Designing a minibinder for the N-terminal domain of GspE

How can a small helical protein grip a surface that mixes charges of both signs, hydrophobic side chains and exposed loop backbone? That is the problem posed by this site on a type II secretion system protein GspE N-terminal domain-containing protein from unclassified Elusimicrobiota. All structures and binding outcomes here come from computation, not from experiment.

The target sequence is: MTGEEKQLTDILIKAGKLDAGQVEQARLYTLQNSCRIAQALIRLSYVTDEDVAVAVSKIHKVPYASLKNNLLDPELGQGLEKLVDFEFARDNLIVPLFVEERQFQVAMVHPTNYLVREAVRVRSGCAVEALVGTEAEIVLTIAKLYQGGQTF

The starting binder, 65 residues long, is: MPEELVERLRAAVKEDPDPDEAAAIFKELNGTREGRRALYKFLIEHPFSGDEEEDAIYDFIVNPQ

This is the structural model for those sequences.
């Protein structure tokens, strides 16, 4: 396991979401299934994707945005859909939340993907401030922002 | 007014720890566009610090169970 993956499991243990035996089972799973520890923990149902997103928030010091905490809610009427088009949002698992004074708050499944953040900065002319959210909720939020209620 | 609430939130997390006060302020800020904008900026500027008590309050407000 990488140092970041050890941080992830340690945070989850400290939060009471995981124990050392489950970490060992997940590690064995990664060897048999060629996946990362976070994927193994979720597939084995030892933690939820929310648990992992909150841990990522702690490791990388980005805010956690969810439907429950109401931070995963794009501001309508700012033209966010013109700054980040639907295909880019879908393909990179990001959703814009608001822009103010060239600061662009963007929720991301992978908030440390510096290539995606740079692409957004270049396209929008705005400095990106990343938040982390789950894939499931970001996908739903993309659909709401770009479709105006349509499904794809 | 969002500035006053944000300062009270900061105090409830960092200076005079109070999870219930922090949660109430978080919810109040999150109820308006201007408050939510201030809340995003607060959360970006004041991330998880590694302090156990402070981070527990932060968890309580951003990940309610």
């Amino acid at each position: 396991m990488t140092g970041e993956e050890k941080q992830l499991t340690d945070i989850l243990i400290k939060a009471g979401k995981l124990d050392a035996g489950q970490v060992e089972q997940a590690r064995l799973y990664t060897l048999q299934n060629s996946c990362r520890i976070a994927q193994a923990l979720i597939r084995l149902s030892y933690v939820t994707d929310e648990d992992v997103a909150v841990a990522v928030s702690k490791i990388h010091k980005v805010p956690y945005a969810s439907l429950k905490n109401n931070l995963l809610d794009p501001e309508l009427g700012q033209g966010l859909e013109k700054l980040v088009d639907f295909e880019f949002a879908r393909d990179n698992l990001i959703v814009p939340l608001f822009v103010e004074e060239r600061q662009f708050q963007v929720a991301m499944v992978h908030p440390t993907n510096y290539l995606v953040r740079e692409a957004v900065r270049v396209r929008s002319g705005c400095a990106v401030e990343a938040l982390v959210g789950t894939e499931a909720e970001i996908v739903l939020t993309i659909a709401k922002l770009y479709q105006g209620g349509q499904t794809f | 007014m969002p500035e006053e609430l944000v300062e009270r939130l900061r105090a409830a997390v960092k200076e005079d720890p109070d999870p219930d006060e922090a949660a109430a302020i978080f919810k109040e800020l999150n109820g308006t566009r201007e408050g939510r904008r201030a809340l995003y900026k607060f959360l970006i500027e004041h991330p998880f610090s590694g302090d156990e008590e402070e981070d527990a309050i932060y968890d309580f407000i951003v990940n309610p169970q």

Every change is made in the binder. Each mutant is built from, and compared with, the best design so far, called the reference.

1. What does Asn30Gln/Ile44Arg do to the starting design? Predicted binding is improved. Gln30, in the binder's second helix, keeps the hydrogen bond to the backbone of target Asn69 and adds one to Asn70. In the third helix, Ile44 only rests against target Pro63 and Glu129, whereas arginine also forms a salt bridge with Glu129 and hydrogen bonds to Gln105 and the backbone of Glu129 and Ala130. Binder Lys41 loses its salt bridge to target Glu100. Both new side chains plausibly suit their polar surroundings, and the credit cannot be divided. This mutant becomes the reference.

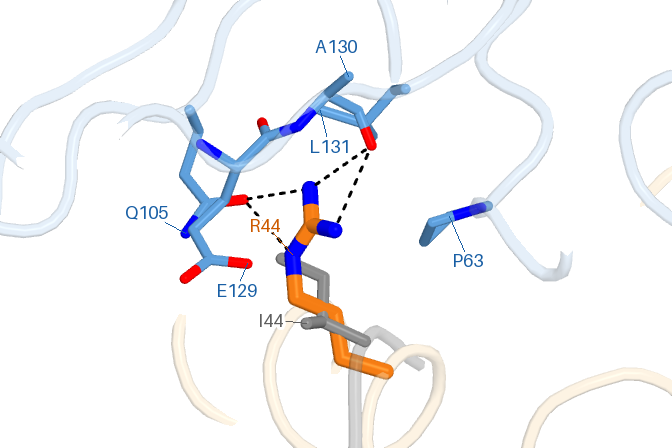
Ile44Arg beside target Pro63, Gln105 and Glu129, with the old side chain gray, the new one orange and target residues blue. Only one of the repeated predictions is pictured each time, with dashes for its possible hydrogen bonds; the text follows the consensus of the predictions, so the two can differ.

2. How does Arg36Tyr/Val62Thr fare? It is expected to be a weaker binder and is dropped. Tyr36, in the third helix, still hydrogen bonds to the backbone of target Asn70, but cannot replace arginine's salt bridge to Asp73. Thr62 keeps valine's backbone hydrogen bond to target Asn69. The missing charge is the likelier cause, though neither change is tested alone.

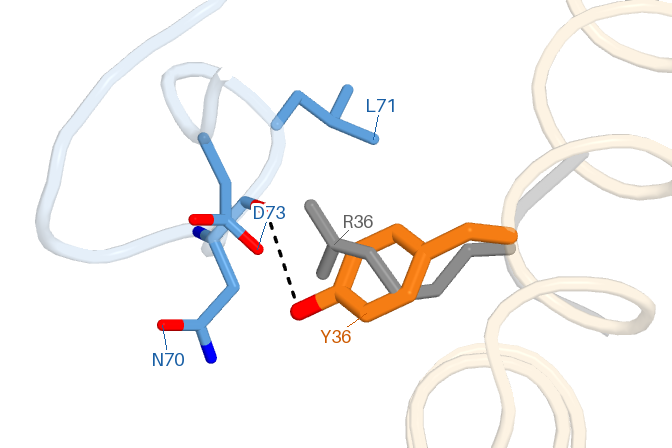
Arg36Tyr with target Asn70, Leu71 and Asp73.

3. What follows from Ile25Val/Phe48Tyr/Asn63Ile? Predicted affinity decreases, so the reference stays. Position 25 has no steady target contact either way, and Ile63 meets target Val54 as asparagine does. In the loop after the third helix, Tyr48 keeps phenylalanine's contact with target Lys58 but loses Ser57. Binder Phe26 also leaves target Asn69 and Leu71. The cost cannot be assigned to any one change.

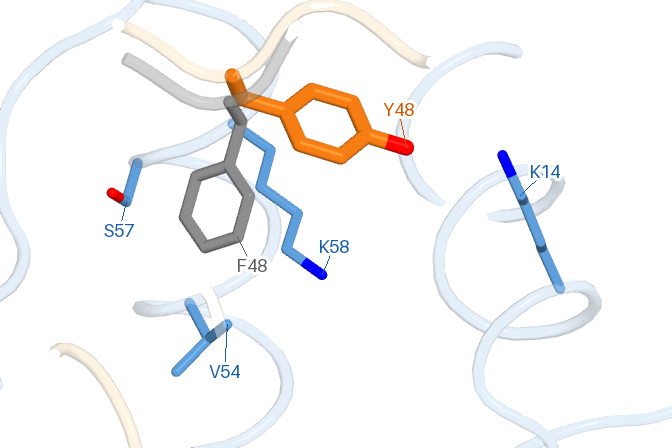
Phe48Tyr with target Val54, Ser57 and Lys58.

4. What is the effect of Val13Ile/Arg36Lys/Val62Tyr? The mutant is a better predicted binder and takes over as the reference. Position 13 makes no steady contact with the target, and Lys36 preserves arginine's bonds to target Asn70 and Asp73. Tyr62, in the fourth helix, retains the backbone bond to target Asn69 and lays its ring against target Pro63 and Tyr64. That added packing probably explains the gain, although it is not isolated and binder Gln30 and Arg44 give up some hydrogen bonding.

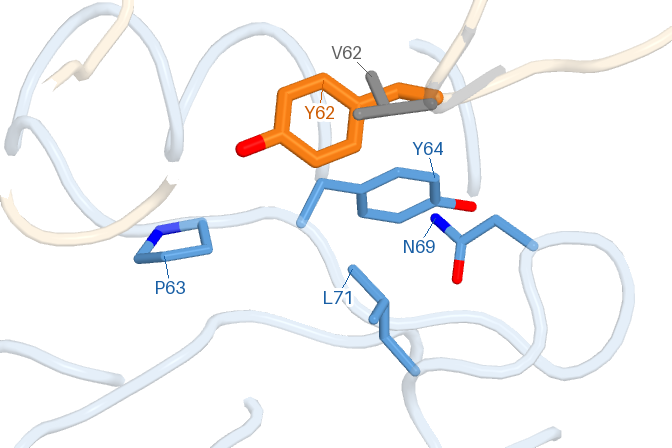
Val62Tyr with target Pro63, Tyr64, Asn69 and Leu71.

5. What happens with Tyr40Phe/Leu43Asp/Phe48Asp? Predicted binding is greatly reduced, and the mutant is discarded. Tyr40, in the third helix, hydrogen bonds to the backbone of target Leu71 and nestles among Leu71, Leu97, Phe98 and Leu131. Phenylalanine lacks the hydroxyl and keeps only Leu131 of these, now touching Pro63 and Gln105. Asp43 puts a charge against nonpolar target Pro63. Asp48 gains a salt bridge to target Lys61 but abandons Val54, Ser57 and Lys58. Any of these could be costly.

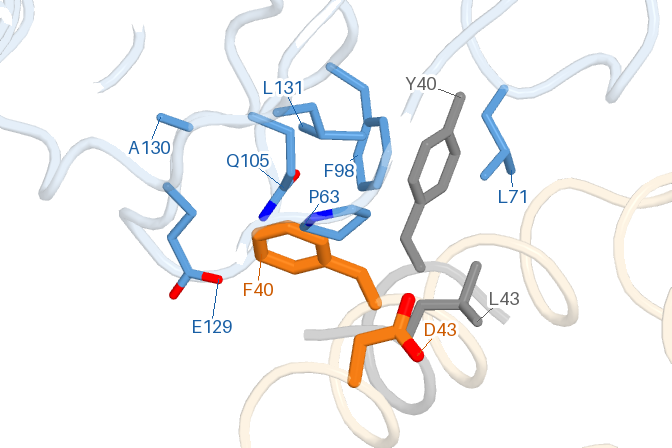
Tyr40Phe and Leu43Asp with target Pro63, Leu71, Phe98 and Leu131.

6. How does the binder respond to Arg37Ile? Predicted binding is unchanged, and arginine stays. This third-helix position loses its salt bridges to target Glu75 and Glu100 but still lies against Phe98 and Glu100. Those ion pairs seem to contribute little overall, perhaps because water competes for the charges.

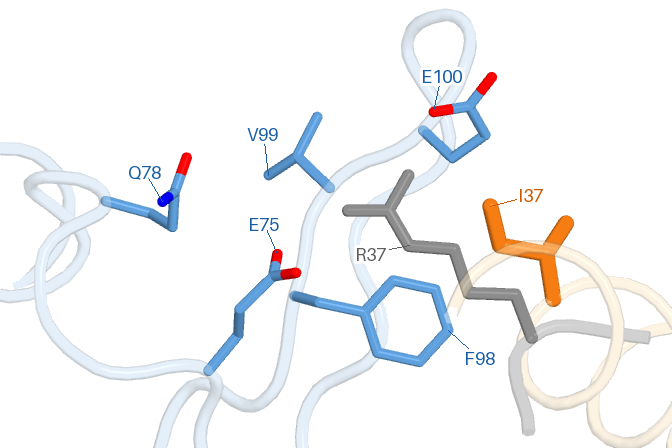
Arg37Ile with target Glu75, Phe98 and Glu100.

7. What does Asn63Ile do by itself? Predicted affinity increases. Near the binder's C-terminus, asparagine only grazes target Glu50, Val54 and Tyr64, while isoleucine settles against Glu50 and Val54. A branched hydrocarbon plausibly covers the valine better than an amide does. The loss in mutant 3 therefore probably reflects the accompanying changes or the different background. This mutant is the new reference.

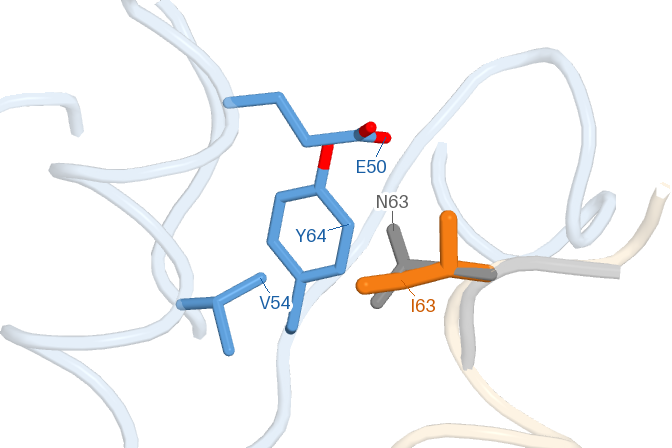
Asn63Ile with target Glu50, Val54 and Tyr64.

8. What comes of Arg33Ile/Arg44His? The pair is predicted to be harmless but brings no gain, so it is not kept. Ile33, in the third helix, largely loses arginine's contact with target Glu75. His44 keeps the hydrogen bond to target Gln105, adds one to Glu129 and touches Pro63, Ala130 and Leu131. Either both changes matter little or their effects cancel.

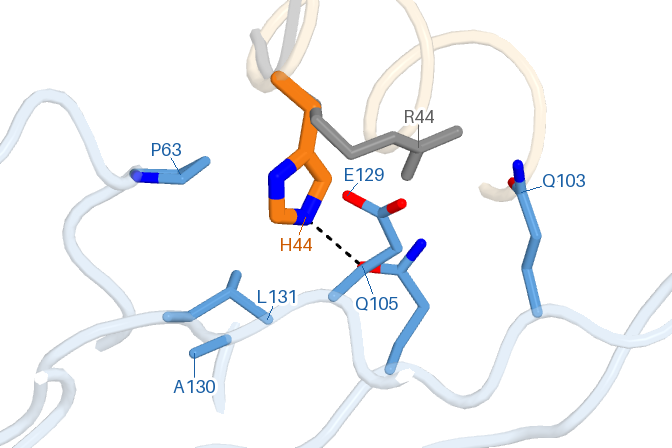
Arg44His with target Pro63, Gln105, Glu129 and Leu131.

9. Where does Leu43Asp/Phe48Tyr lead? It gives a far poorer predicted binder, which is set aside. Tyr48 keeps phenylalanine's contacts with target Ser57, Lys58 and Lys61 but loses Val54. Asp43 remains against target Pro63, where leucine offers a nonpolar partner. Since Phe48Tyr accompanies a smaller loss in mutant 3, the cost of burying a carboxylate is the leading suspect.

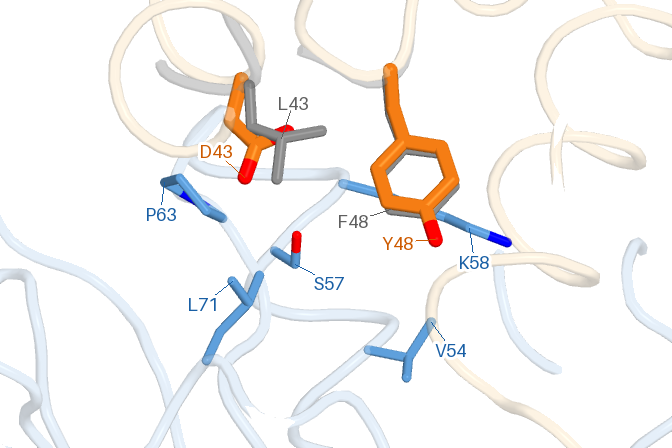
Phe48Tyr and Leu43Asp with target Val54, Ser57, Lys58 and Pro63.

10. How does Arg44Lys/Asp59Pro/Ile63Leu compare? Predicted binding is reduced, and the reference holds. Lys44 trades the hydrogen bond to target Gln105 for a salt bridge to Glu129. Leu63 keeps isoleucine's contacts and adds target Tyr64. Pro59 loses the salt bridge to target Lys58, and binder Pro64 and Gln65 lose their backbone bonds to target Lys68. Proline may distort the fourth helix and displace the tail beyond it.

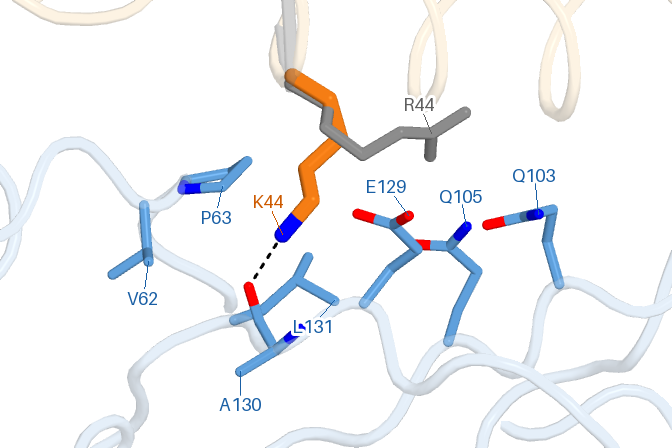
Arg44Lys with target Pro63, Gln105 and Glu129.

11. What about Arg44Lys alone? Predicted affinity is about the same, so arginine is retained. Lysine gives up the hydrogen bond to target Gln105, but touches Pro63 and Glu129 and bonds to the backbone of Ala130. It appears to be an adequate substitute, which points to Pro59 or Leu63 as the trouble in mutant 10.

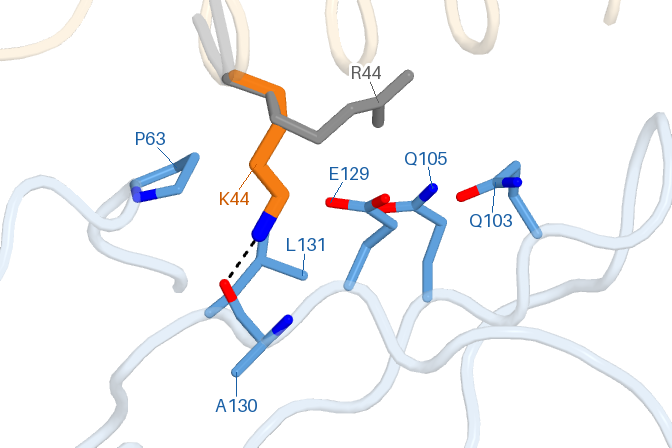
Arg44Lys with target Pro63, Glu129 and Ala130.

12. What results from Gln65Gly? Predicted binding is essentially unchanged, and the change is not adopted. The binder's terminal residue loses its backbone hydrogen bond to target Lys68. Chain ends are often mobile, which may be why this bond counts for little.

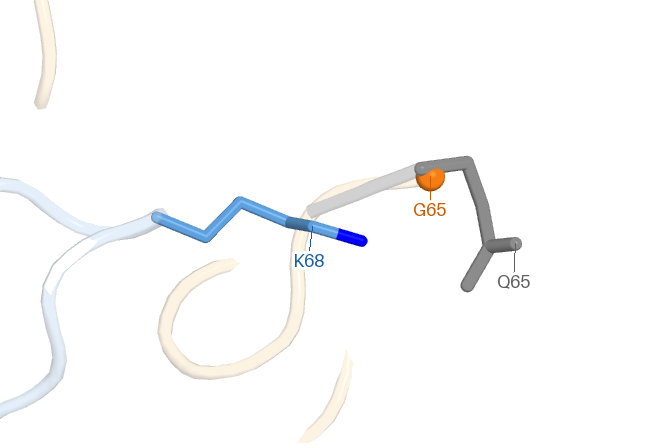
Gln65Gly with target Lys68.

13. How does Gln30Tyr/Arg33Lys/Arg44Tyr perform? The combination is predicted to be harmful and is not carried forward. Tyr30 leans on target Asn70 but loses the hydrogen bond to the Asn69 backbone. Tyr44 touches target Pro63 and Glu129 without bonding to Gln105, and binder Lys36 loses its bond to target Asn70. Lys33 gains a salt bridge to target Glu75, but the lost hydrogen bonds seem to outweigh it.

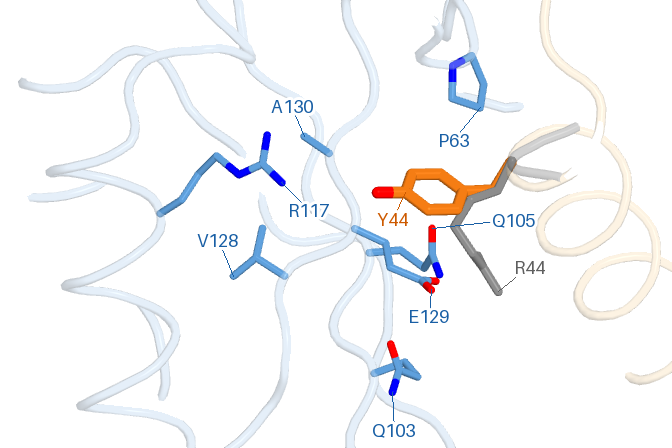
Arg44Tyr with target Pro63, Gln105 and Glu129.

14. What does Phe26Met/Arg44Glu/Phe48Leu bring? Predicted affinity decreases sharply, leaving the reference in place. Met26, in the second helix, keeps target Leu71 but loses Asn69. Glu44 drops the bond to target Gln105 and sets a negative charge close to Glu129. Leu48 retains only target Lys58, losing Val54, Ser57 and the backbone bond to Lys61. Repulsion and lost packing probably both contribute.

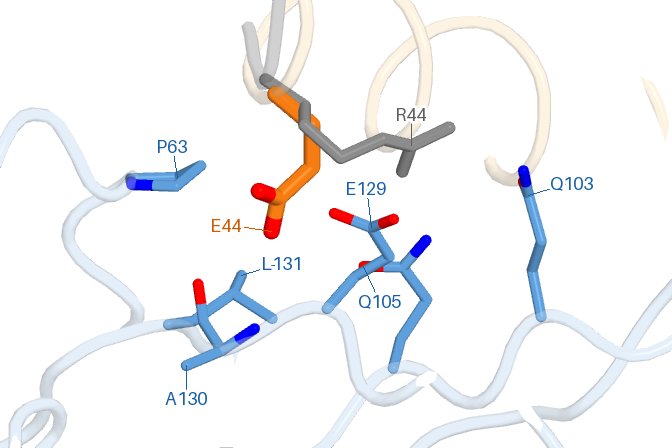
Arg44Glu with target Pro63, Gln105 and Glu129.

15. What is the outcome of Phe48Glu? The mutant is expected to be a much weaker binder and is rejected. Glutamate forms a salt bridge with target Lys58 and keeps the backbone bond to Lys61, but no longer covers Val54 or Ser57. Binder Asp59 loses its own bridge to Lys58, and binder Tyr62 loses contact with target Pro63 and Asn69. As a lone change, this suggests that the position needs the ring's broad surface more than an opposite charge, despite the nearby lysines.

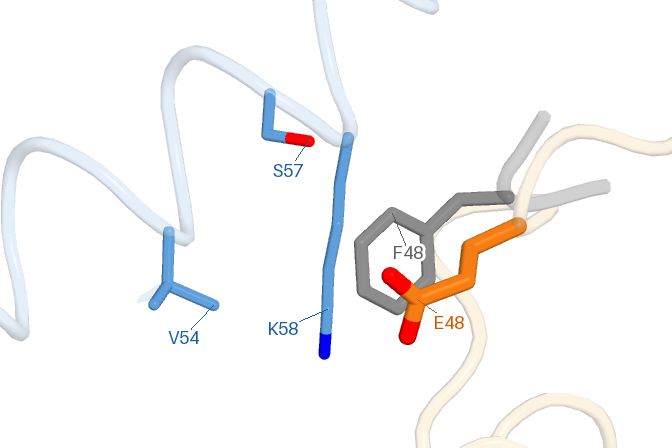
Phe48Glu with target Val54, Ser57 and Lys58.

16. What does Tyr40Lys/Phe48Thr/Asp59Ala do? Predicted binding is severely reduced, and the reference stands. The changes remove the ring beside target Leu71 and Phe98, the ring beside Val54, and the charge paired with Lys58. The modelled complex is too uncertain for new contacts to be described. Losing both rings is a plausible cause, but remains an inference.

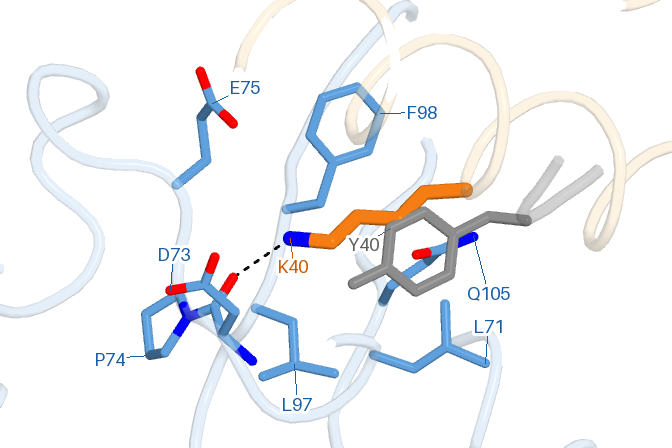
Tyr40Lys with target Leu71, Leu97 and Phe98.

17. How does Phe48Trp/Asp59Gln turn out? Predicted affinity holds roughly level, and neither change is kept. Tryptophan preserves phenylalanine's contacts with target Val54, Ser57, Lys58 and Lys61, and adds a hydrogen bond to Ser57. Gln59 only brushes target Val54 and Lys58, with no salt bridge. A larger ring seems acceptable and the bridge dispensable, though a gain could be masking a loss.

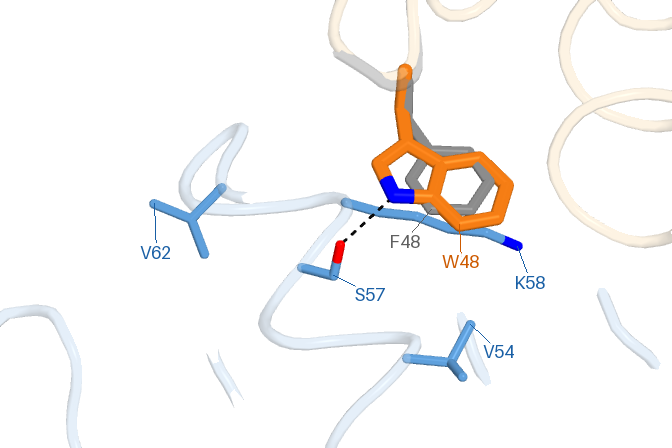
Phe48Trp with target Val54, Ser57 and Lys58.

18. What effect does Arg37Phe have? It is predicted to be harmless, with no advantage over the reference. The ring gives up the salt bridges to target Glu75 and Glu100 and spreads over Phe98, Glu100, Glu101 and Gln103. Binder Lys36 and Arg44 lose hydrogen bonds, while binder Arg33 gains one to the backbone of target Val99. As with isoleucine, contact with Phe98 persists and the charge appears optional.

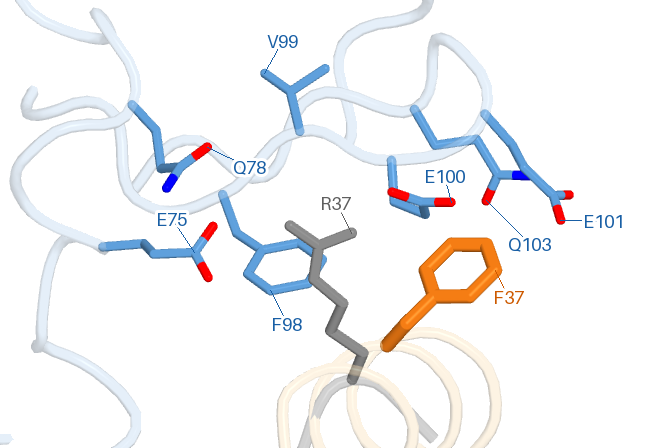
Arg37Phe with target Glu75, Phe98, Glu100 and Gln103.

The best design is mutant 7, carrying Val13Ile/Asn30Gln/Arg36Lys/Ile44Arg/Val62Tyr/Asn63Ile. It is a far better predicted binder than the start, and its interface is modelled with confidence.

Its sequence is: MPEELVERLRAAIKEDPDPDEAAAIFKELQGTREGKRALYKFLREHPFSGDEEEDAIYDFIYIPQ

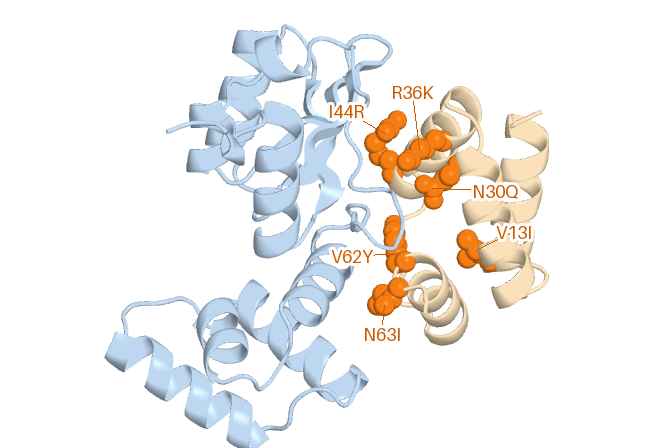
The whole final complex, with the target pale blue, the binder pale orange and side chains that differ from the start shown as orange spheres.

What does this target want from a binder? The predictions favor a framework of aromatic and hydrophobic side chains. The clearest cases are binder position 48, where phenylalanine or possibly tryptophan covers target Val54, Ser57 and Lys58, and position 63, where isoleucine meets Val54. With evidence only from combined changes, they also favor Tyr40 in the patch around target Leu71 and Phe98, and Leu43 and Tyr62 against target Pro63.

Around that framework, the predictions favor arginine or lysine at binder position 36, facing target Asp73, and a hydrogen bond donor such as arginine, lysine or histidine at 44, near target Gln105 and Glu129. Glutamine at 30 suits the backbone of target Asn69. Binder positions 37 and 65 are tolerant, and 33 may be too.

The predictions argue most firmly against replacing the ring at binder position 48 with an acid, even one that gains a salt bridge. Acids at 43 or 44, proline at 59, tyrosine at 48 and loss of Tyr40 appear only in poorer predicted binders, but always alongside other changes, so those warnings are less certain.